# Fitting a minibinder to an OmpR/PhoB-type domain

How can a small protein grip a surface that mixes greasy side chains, charges and exposed backbone? At this site, phenylalanines and leucines lie near arginines, and a helix runs out into a loop bearing tyrosine, aspartate and histidine. A partner has to cover the nonpolar parts while compensating polar groups for the water they lose.

The target is an OmpR/PhoB-type domain-containing protein from Micromonosporaceae, possibly just one domain of it.

Target sequence: MSLGGQSVDLTRLEFDLLVFLAENPRRVFTRLQLLGAVWGYDHAVARTVDVHVRRLRAKIGDGVPLVTTVYGVGYRLADDAPVRLVDG

Starting 94-residue binder: SPLSREDLRDLVELLDEAIRALENGSPVALDRWIRRALISIARAVGRQPGFDRDAARRLIRATRGARSDSPASTRRLIRALRRFRRELRRLIRQ

In silico complex, binder last:
């Protein structure tokens, strides 16, 4: 994953979450939608989508606009997110 | 891997959201990703010691059978969700 030209080490779930949002950049997804789309059948539901969004934000830096919380609804890619999908 | 009490409470909140969306007739209440989420939750919780496996199986069946153009199938899903949530709350209090 390349963010603003920098390589960032993401877990598989963090990577898949970003890719999913980046492939759908103007859509807001509920926590249930993200759980189904990104976690699928392969992962335990032991950690919430909110926890993974927080971890992703911490890895990138709190000042970097990456994922927007739409309160009461869910999450989407930030309009100015510096995301570029590379071979993965 | 056992779910913590905090994990179980978070799942109750997600079930509340699912029930509310279905009751309100939200057009995204039952898309393919919501279906996968509900089935995944039912499987994970159904494996927890002391959880009523029948409630989990009923939720999976109701989710697979639900269609947005069938109010009866939607009502069956809501009933299955409410039963599942009730059993999950019971597990949390133990």
């Amino acid at each position: 994953m390349s963010l603003g030209g920098q390589s960032v080490d993401l877990t598989r779930l963090e990577f898949d979450l970003l890719v999913f949002l980046a492939e759908n950049p103007r859509r807001v997804f509920t926590r249930l939608q993200l759980l189904g789309a990104v976690w699928g059948y392969d992962h335990a539901v032991a950690r919430t989508v909110d926890v993974h969004v927080r971890r992703l934000r911490a890895k990138i830096g709190d000042g970097v606009p990456l994922v927007t919380t739409v309160y009461g609804v869910g999450y989407r890619l930030a309009d100015d997110a510096p995301v570029r999908l590379v071979d993965g | 891997s056992p779910l913590s009490r905090e994990d179980l409470r978070d799942l109750v909140e997600l079930l509340d959201e699912a029930i509310r969306a279905l009751e309100n007739g939200s057009p995204v209440a039952l898309d393919r990703w919501i279906r996968r989420a509900l089935i995944s939750i039912a499987r994970a919780v159904g494996r927890q010691p002391g959880f009523d496996r029948d409630a989990a199986r009923r939720l999976i069946r109701a989710t697979r059978g639900a269609r947005s153009d069938s109010p009866a199938s939607t009502r069956r899903l809501i009933r299955a969700l409410r039963r599942f949530r009730r059993e999950l709350r019971r597990l949390i209090r133990q």

Every structure and outcome described here comes from computational prediction, and none from measurement. Each step makes one or more edits to the template, the best binder so far.

## Step 1: Glu17→Lys

Q: What does reversing a charge on the binder's first helix do?

A: Glu17→Lys is predicted to be beneficial, and the variant becomes the template. Glu17 forms a salt bridge with target Arg31, whereas lysine only grazes target Gly72. Binder Asp10 takes over the bridge, and binder Ile41 gains target Ala44, though a few packing contacts disappear. Arg31 may be better served by an acid nearer the start of the helix.

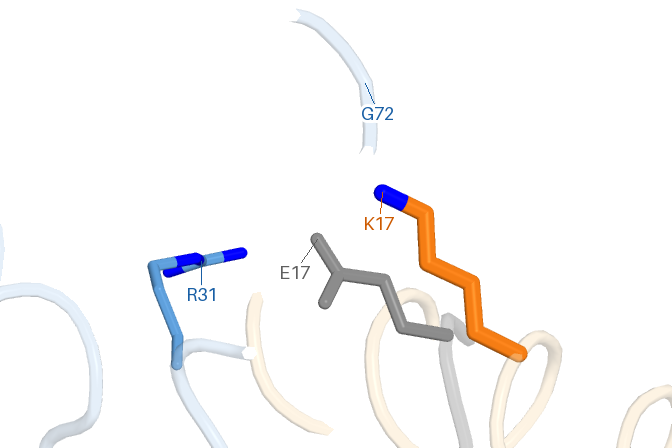
Glu17→Lys near target Arg31 and Gly72, with the old side chain gray, the new one orange and target residues blue. Only one of the repeated predictions is pictured each time, with dashes for its possible hydrogen bonds; the text follows the consensus of the predictions, so the two can differ.

## Step 2: Ser40→His

Q: How does a ring fare in place of this second-helix serine?

A: With Ser40→His, the modelled interaction gets much weaker. Serine hydrogen-bonds to the backbone of target Gly40, Asp42 and His43 and rests against Tyr41. Histidine touches target Tyr41 and Val45 but makes none of those bonds, probably because its ring fits the loop's backbone poorly.

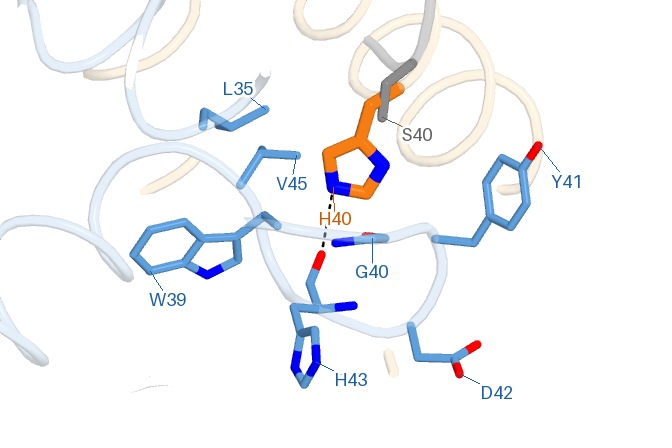
Ser40→His beside the target loop from Trp39 to Val45.

## Step 3: Glu6→Asp, Leu14→Phe, Trp33→Phe

Q: What comes of a shorter acid and two phenylalanines?

A: The combination is far inferior by the score. In the template, Glu6 lies against target Arg47 and Leu14 against target Arg31 and Ala46, both from the first helix. Trp33, on the second, covers target Phe20, Phe29, Gln33 and Ala37. The variant has no reliable placement, so its contacts cannot identify a culprit.

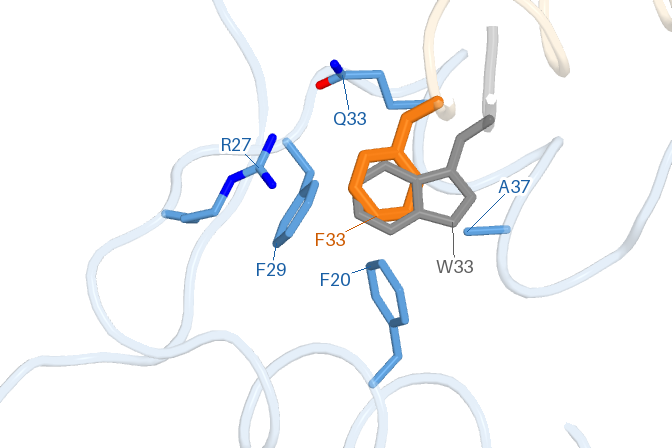
Trp33→Phe with target Phe20, Arg27, Phe29, Gln33 and Ala37.

## Step 4: Asp7→Trp, Ile34→Pro, Arg47→Leu

Q: What happens with two charges removed and a proline added?

A: These edits are predicted to be strongly deleterious, and no dependable complex emerges. They remove the salt bridges from binder Asp7 to target Arg47 and from binder Arg47 to target Asp42. Proline could also distort the second helix where Ile34 meets target Leu32 and Gln33. Any of these might contribute.

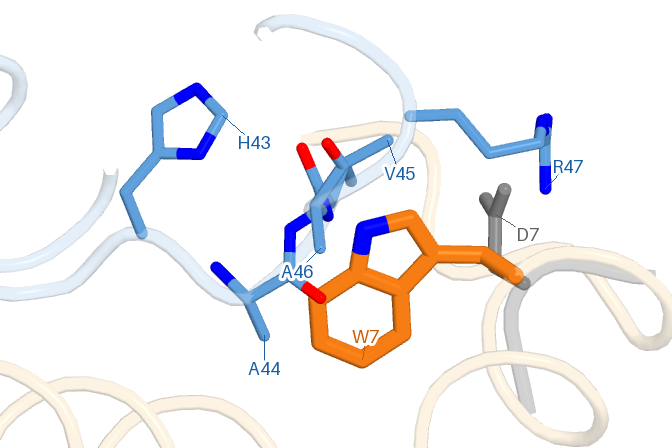
Asp7→Trp, overlaid on the earlier design's pose, near target Val45, Ala46 and Arg47.

## Step 5: Glu6→Trp, Leu14→Glu, Ser40→Asn

Q: How does the binder respond to a new aromatic, acid and amide?

A: The modelled interaction gets stronger, and all three edits enter the template. Glu14 adds a salt bridge to target Arg31 while packing against it and Leu32. Asn40 trades serine's backbone bonds for one to target Tyr41, and binder Ala44 gains target Asp42 and His43. Trp6 loses glutamate's contact with target Arg47 and finds no stable partner. The new bridge is a plausible benefit, but no edit can be credited separately.

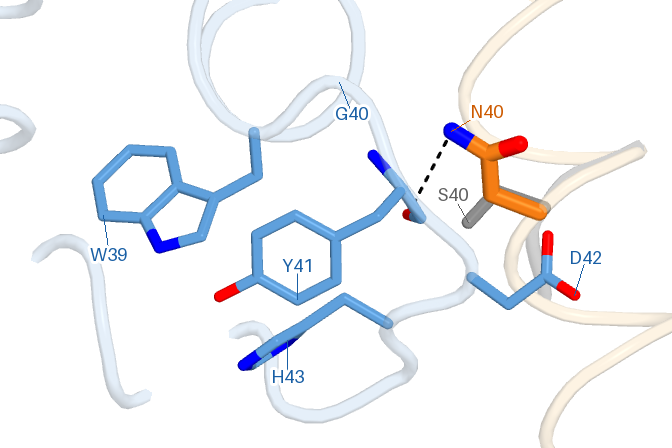
Ser40→Asn with target Gly40, Tyr41, Asp42 and His43.

## Step 6: Asp10→Ala, Leu11→Phe, Arg36→Met

Q: What follows from making three positions more hydrophobic or aromatic?

A: By the score, this variant is far inferior. Ala10 gives up aspartate's bridge to target Arg31 and its bond to the backbone of target Arg47. Phe11 brushes target Leu35 instead of Ala44. Met36 touches target Gly36 and Gly40 but lacks arginine's bond to the Gly36 backbone. The binder shifts, and Glu14 and Asn40 lose their polar links too, suggesting that the extra nonpolar surface cannot replace them.

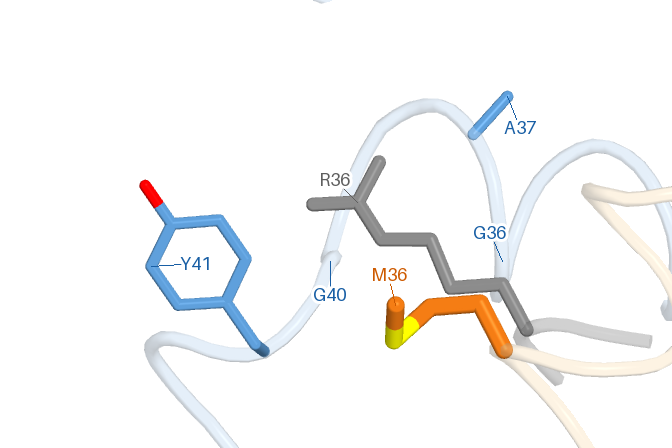
Arg36→Met near target Gly36, Gly40 and Tyr41.

## Step 7: Glu14→Asp

Q: What is the effect of shortening this acid by one carbon?

A: Glu14→Asp is predicted to be highly deleterious. Aspartate still bridges to target Arg31 but leaves target Leu32. Binder Asp10 now sits near the like-charged target Asp50, and Asn40 loses its bond to target Tyr41. Although binder Glu13 adds another bridge to Arg31, glutamate's reach seems to matter for seating both helices.

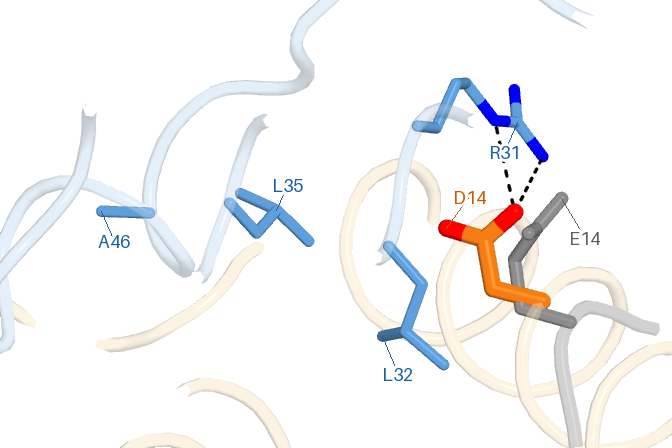
Glu14→Asp with target Arg31, Leu32 and Leu35.

## Step 8: Trp33→Phe

Q: How does the smaller aromatic do on its own?

A: Trp33→Phe is predicted to be neutral, and the template keeps tryptophan. Phenylalanine retains target Phe20, Gln33 and Ala37 while giving up Arg27 and Phe29, so those two contacts look dispensable. This also hints that the trouble in step 3 involves the other edits, although that template differs.

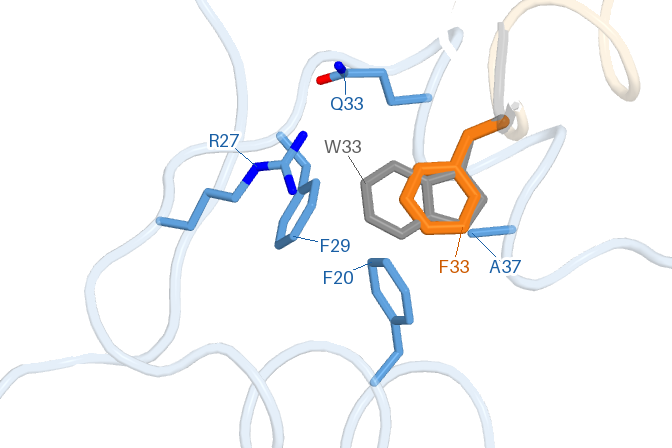
Trp33→Phe beside target Phe20, Arg27, Phe29, Gln33 and Ala37.

## Step 9: Ala37→Val

Q: What do two more methyl groups on the second helix change?

A: The modelled interaction becomes far weaker with Ala37→Val. Alanine touches only target Leu32, while valine also reaches Leu35 and Gly36. Further along, binder Ile41 loses target Leu35, and binder Ala44 loses target Asp42 and His43. The branched side chain may act as a wedge between closely fitted helices.

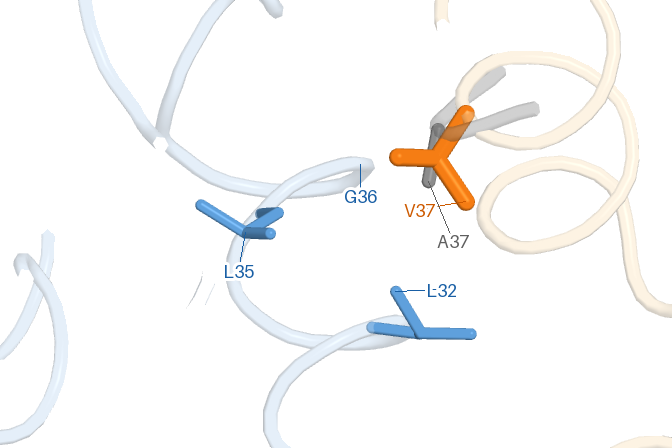
Ala37→Val against target Leu32, Leu35 and Gly36.

## Step 10: Asp10→Glu, Ile34→Leu, Ala37→Thr

Q: How do three modest changes of shape add up?

A: Together they are predicted to be very deleterious. Glu10 keeps the bridge to target Arg31, but drops the backbone bond to target Arg47 and approaches the negative Asp50. Leu34 keeps target Leu32 but not Gln33. Thr37 bonds to the backbone of target Leu32 and Gly36, while binder Asn40 and Ile41 lose contacts. Threonine may crowd the site as valine appears to, but its share is unknown.

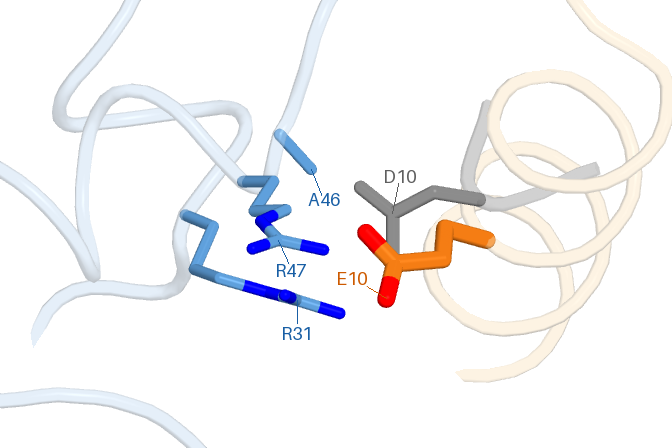
Asp10→Glu with target Arg31, Ala46 and Arg47.

## Step 11: Trp33→Pro

Q: What if proline takes the tryptophan's place?

A: Trp33→Pro is inferior by the score. Proline still meets target Gln33 and Ala37 but not Phe20, Arg27 or Phe29, and binder Ile41 loses target Leu35. Since the neutral phenylalanine keeps Phe20, that contact may be the important one, though proline's constraint on the backbone could also matter.

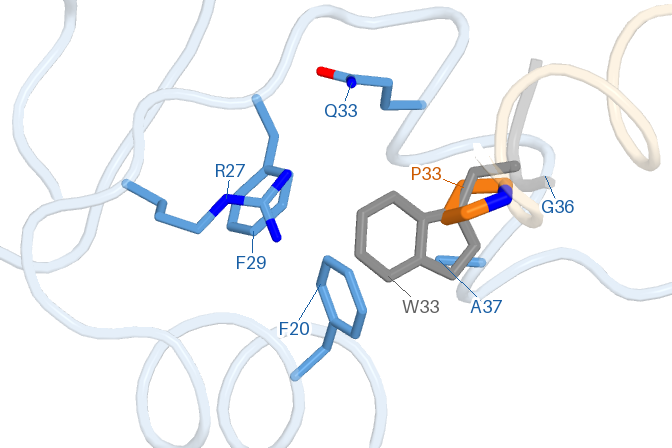
Trp33→Pro near target Phe20, Phe29, Gln33 and Ala37.

## Step 12: Glu14→Leu, Arg36→Glu, Arg47→Glu

Q: What results from restoring a leucine and reversing two charges?

A: The modelled interaction weakens greatly, leaving the binder's position uncertain. Leucine cannot keep Glu14's bridge to target Arg31. Glutamate cannot donate Arg36's hydrogen bond to the target Gly36 backbone, and at binder position 47 it would face target Asp42 with a like charge. These likely costs cannot be separated.

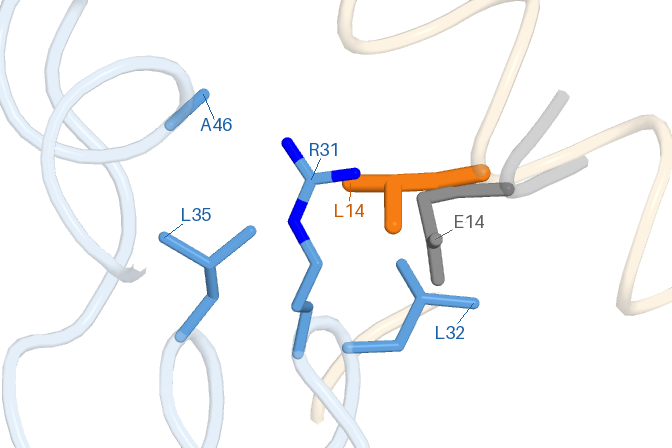
Glu14→Leu with target Arg31, Leu32 and Ala46.

## Step 13: Asp31→His

Q: How does an edit in the loop before the second helix play out?

A: Asp31→His is much inferior by the score. Aspartate hydrogen-bonds to target Gln33, whereas histidine makes no lasting contact, and binder Ile41 loses target Leu35. So small a change in contacts hardly explains the size of the drop. Aspartate may also stabilize the start of the helix.

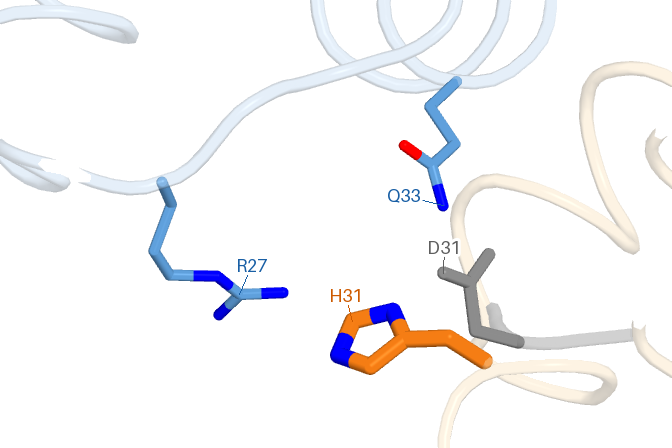
Asp31→His near target Arg27 and Gln33.

## Step 14: Asp10→Asn, Trp33→Asp, Arg36→Glu

Q: What happens when one acid is neutralized and two are introduced?

A: The set is predicted to be severely deleterious and yields no trustworthy binding arrangement. Asn10 lacks the charge to pair with target Arg31, Asp33 would put a carboxylate by target Phe20 and Phe29, and Glu36 cannot donate a bond to target Gly36. Each is a possible cause.

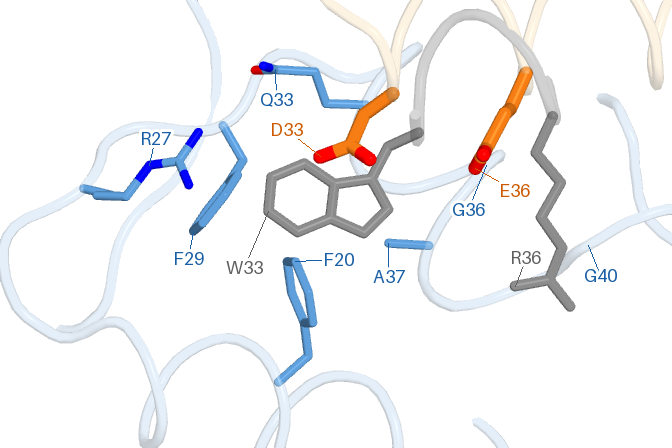
Trp33→Asp and Arg36→Glu with target Phe20, Phe29, Gln33 and Gly36.

## Step 15: Glu14→Tyr

Q: How does a large aromatic compare with the glutamate?

A: Glu14→Tyr makes the modelled interaction much weaker. Tyrosine keeps target Arg31 and Leu32 and adds Leu35 and Thr48, but forms no salt bridge. The binder moves, Asp10 loses its own bridge to Arg31, and Asn40 leaves target Tyr41. The broader packing apparently comes at the expense of these anchors.

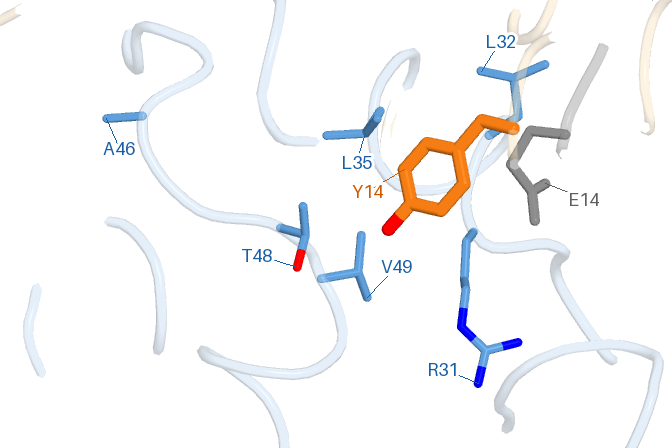
Glu14→Tyr among target Arg31, Leu32, Leu35 and Thr48.

## Step 16: Trp33→Met

Q: What does a flexible nonpolar chain do at this position?

A: With Trp33→Met, the modelled interaction is essentially unchanged, and tryptophan stays. Methionine covers target Phe20, Phe29, Gln33 and Ala37, missing only Arg27. Binder Arg36 also loses its bond to target Gly36 without evident cost. Hydrophobic reach seems to count for more here than an aromatic ring.

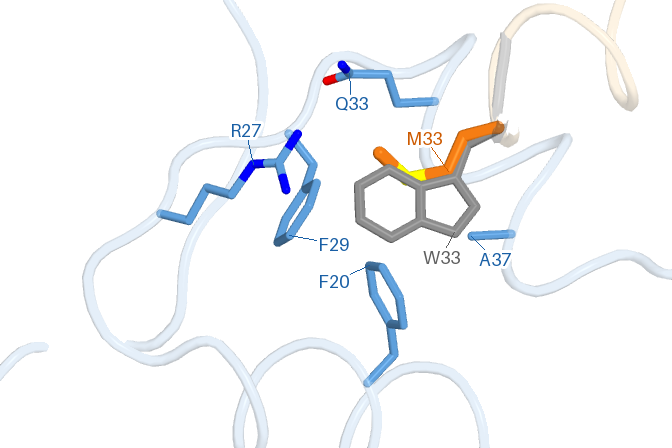
Trp33→Met with target Phe20, Phe29, Gln33 and Ala37.

## Step 17: Ala37→Asp

Q: What about an acid in place of this alanine?

A: Ala37→Asp is far inferior by the score, and no convincing complex is found. Alanine rests on target Leu32. Aspartate would probably force both extra bulk and a poorly hydrated charge into that tight, nonpolar spot.

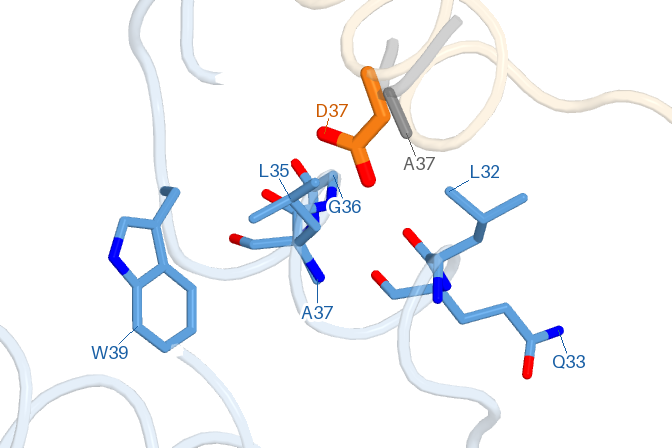
Ala37→Asp, superimposed on the earlier design's pose, near target Leu32, Leu35 and Gly36.

## Step 18: Asp10→Thr, Glu14→Asp, Arg47→Gln

Q: How do two uncharged polar residues and a shorter acid combine?

A: The prediction is strongly deleterious. Thr10 only skims target Arg31, losing aspartate's bridge and backbone bond, and Gln47 abandons target Asp42. Asp14 keeps both Arg31 and Leu32, yet Asn40 again loses its bond to target Tyr41, and binder Asp7 its bridge to target Arg47. Glu14→Asp is costly alone, so the other edits' shares remain unclear.

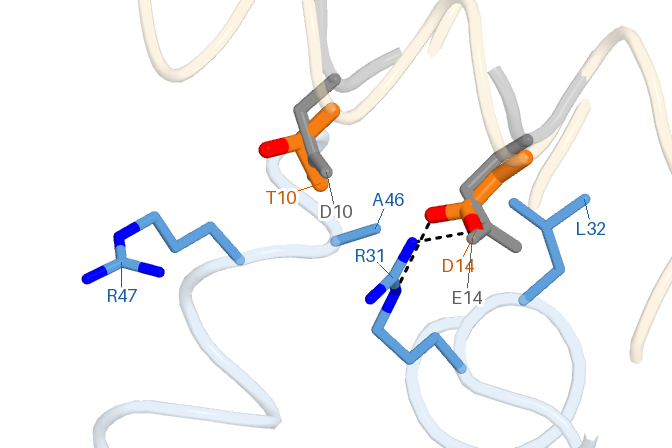
Glu14→Asp and Asp10→Thr with target Arg31, Leu32 and Arg47.

## The overall best design

The best design comes from step 5 and carries Glu6→Trp, Leu14→Glu, Glu17→Lys and Ser40→Asn. It is far superior to the start by the score, and its interface is confidently predicted, even with binder Lys17 near the like-charged target Arg31.

Final sequence: SPLSRWDLRDLVEELDKAIRALENGSPVALDRWIRRALINIARAVGRQPGFDRDAARRLIRATRGARSDSPASTRRLIRALRRFRRELRRLIRQ

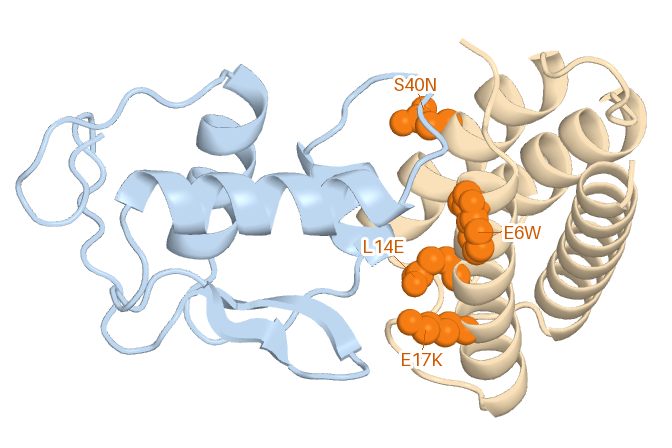
The final complex, with the target pale blue, the binder pale orange and side chains that differ from the start as orange spheres.

## What this target wants

On the first helix, the predictions favor Asp10 and Glu14 paired with target Arg31. Glutamate at position 14 does far better than aspartate or tyrosine, and lysine at 17 does better than glutamate.

Around the second helix, they favor Asp31 bonding to target Gln33, a sizeable hydrophobic residue at 33 (tryptophan, phenylalanine or methionine) reaching target Phe20, and a small alanine at 37 against target Leu32. Position 40 appears to suit a compact polar side chain, such as asparagine or serine, that bonds to the target loop's backbone.

Binder Ile34 and Ile41 pack on target Leu32 and Leu35, while binder Asp7 and Arg47 bridge to target Arg47 and Asp42. None of these is tested alone, so the case for keeping them is less certain.

The predictions disfavor histidine at 31 or 40, proline at 33, and bulk or charge at 37. They also argue against adding local contacts that displace the binder from target Arg31 and the Tyr41 loop.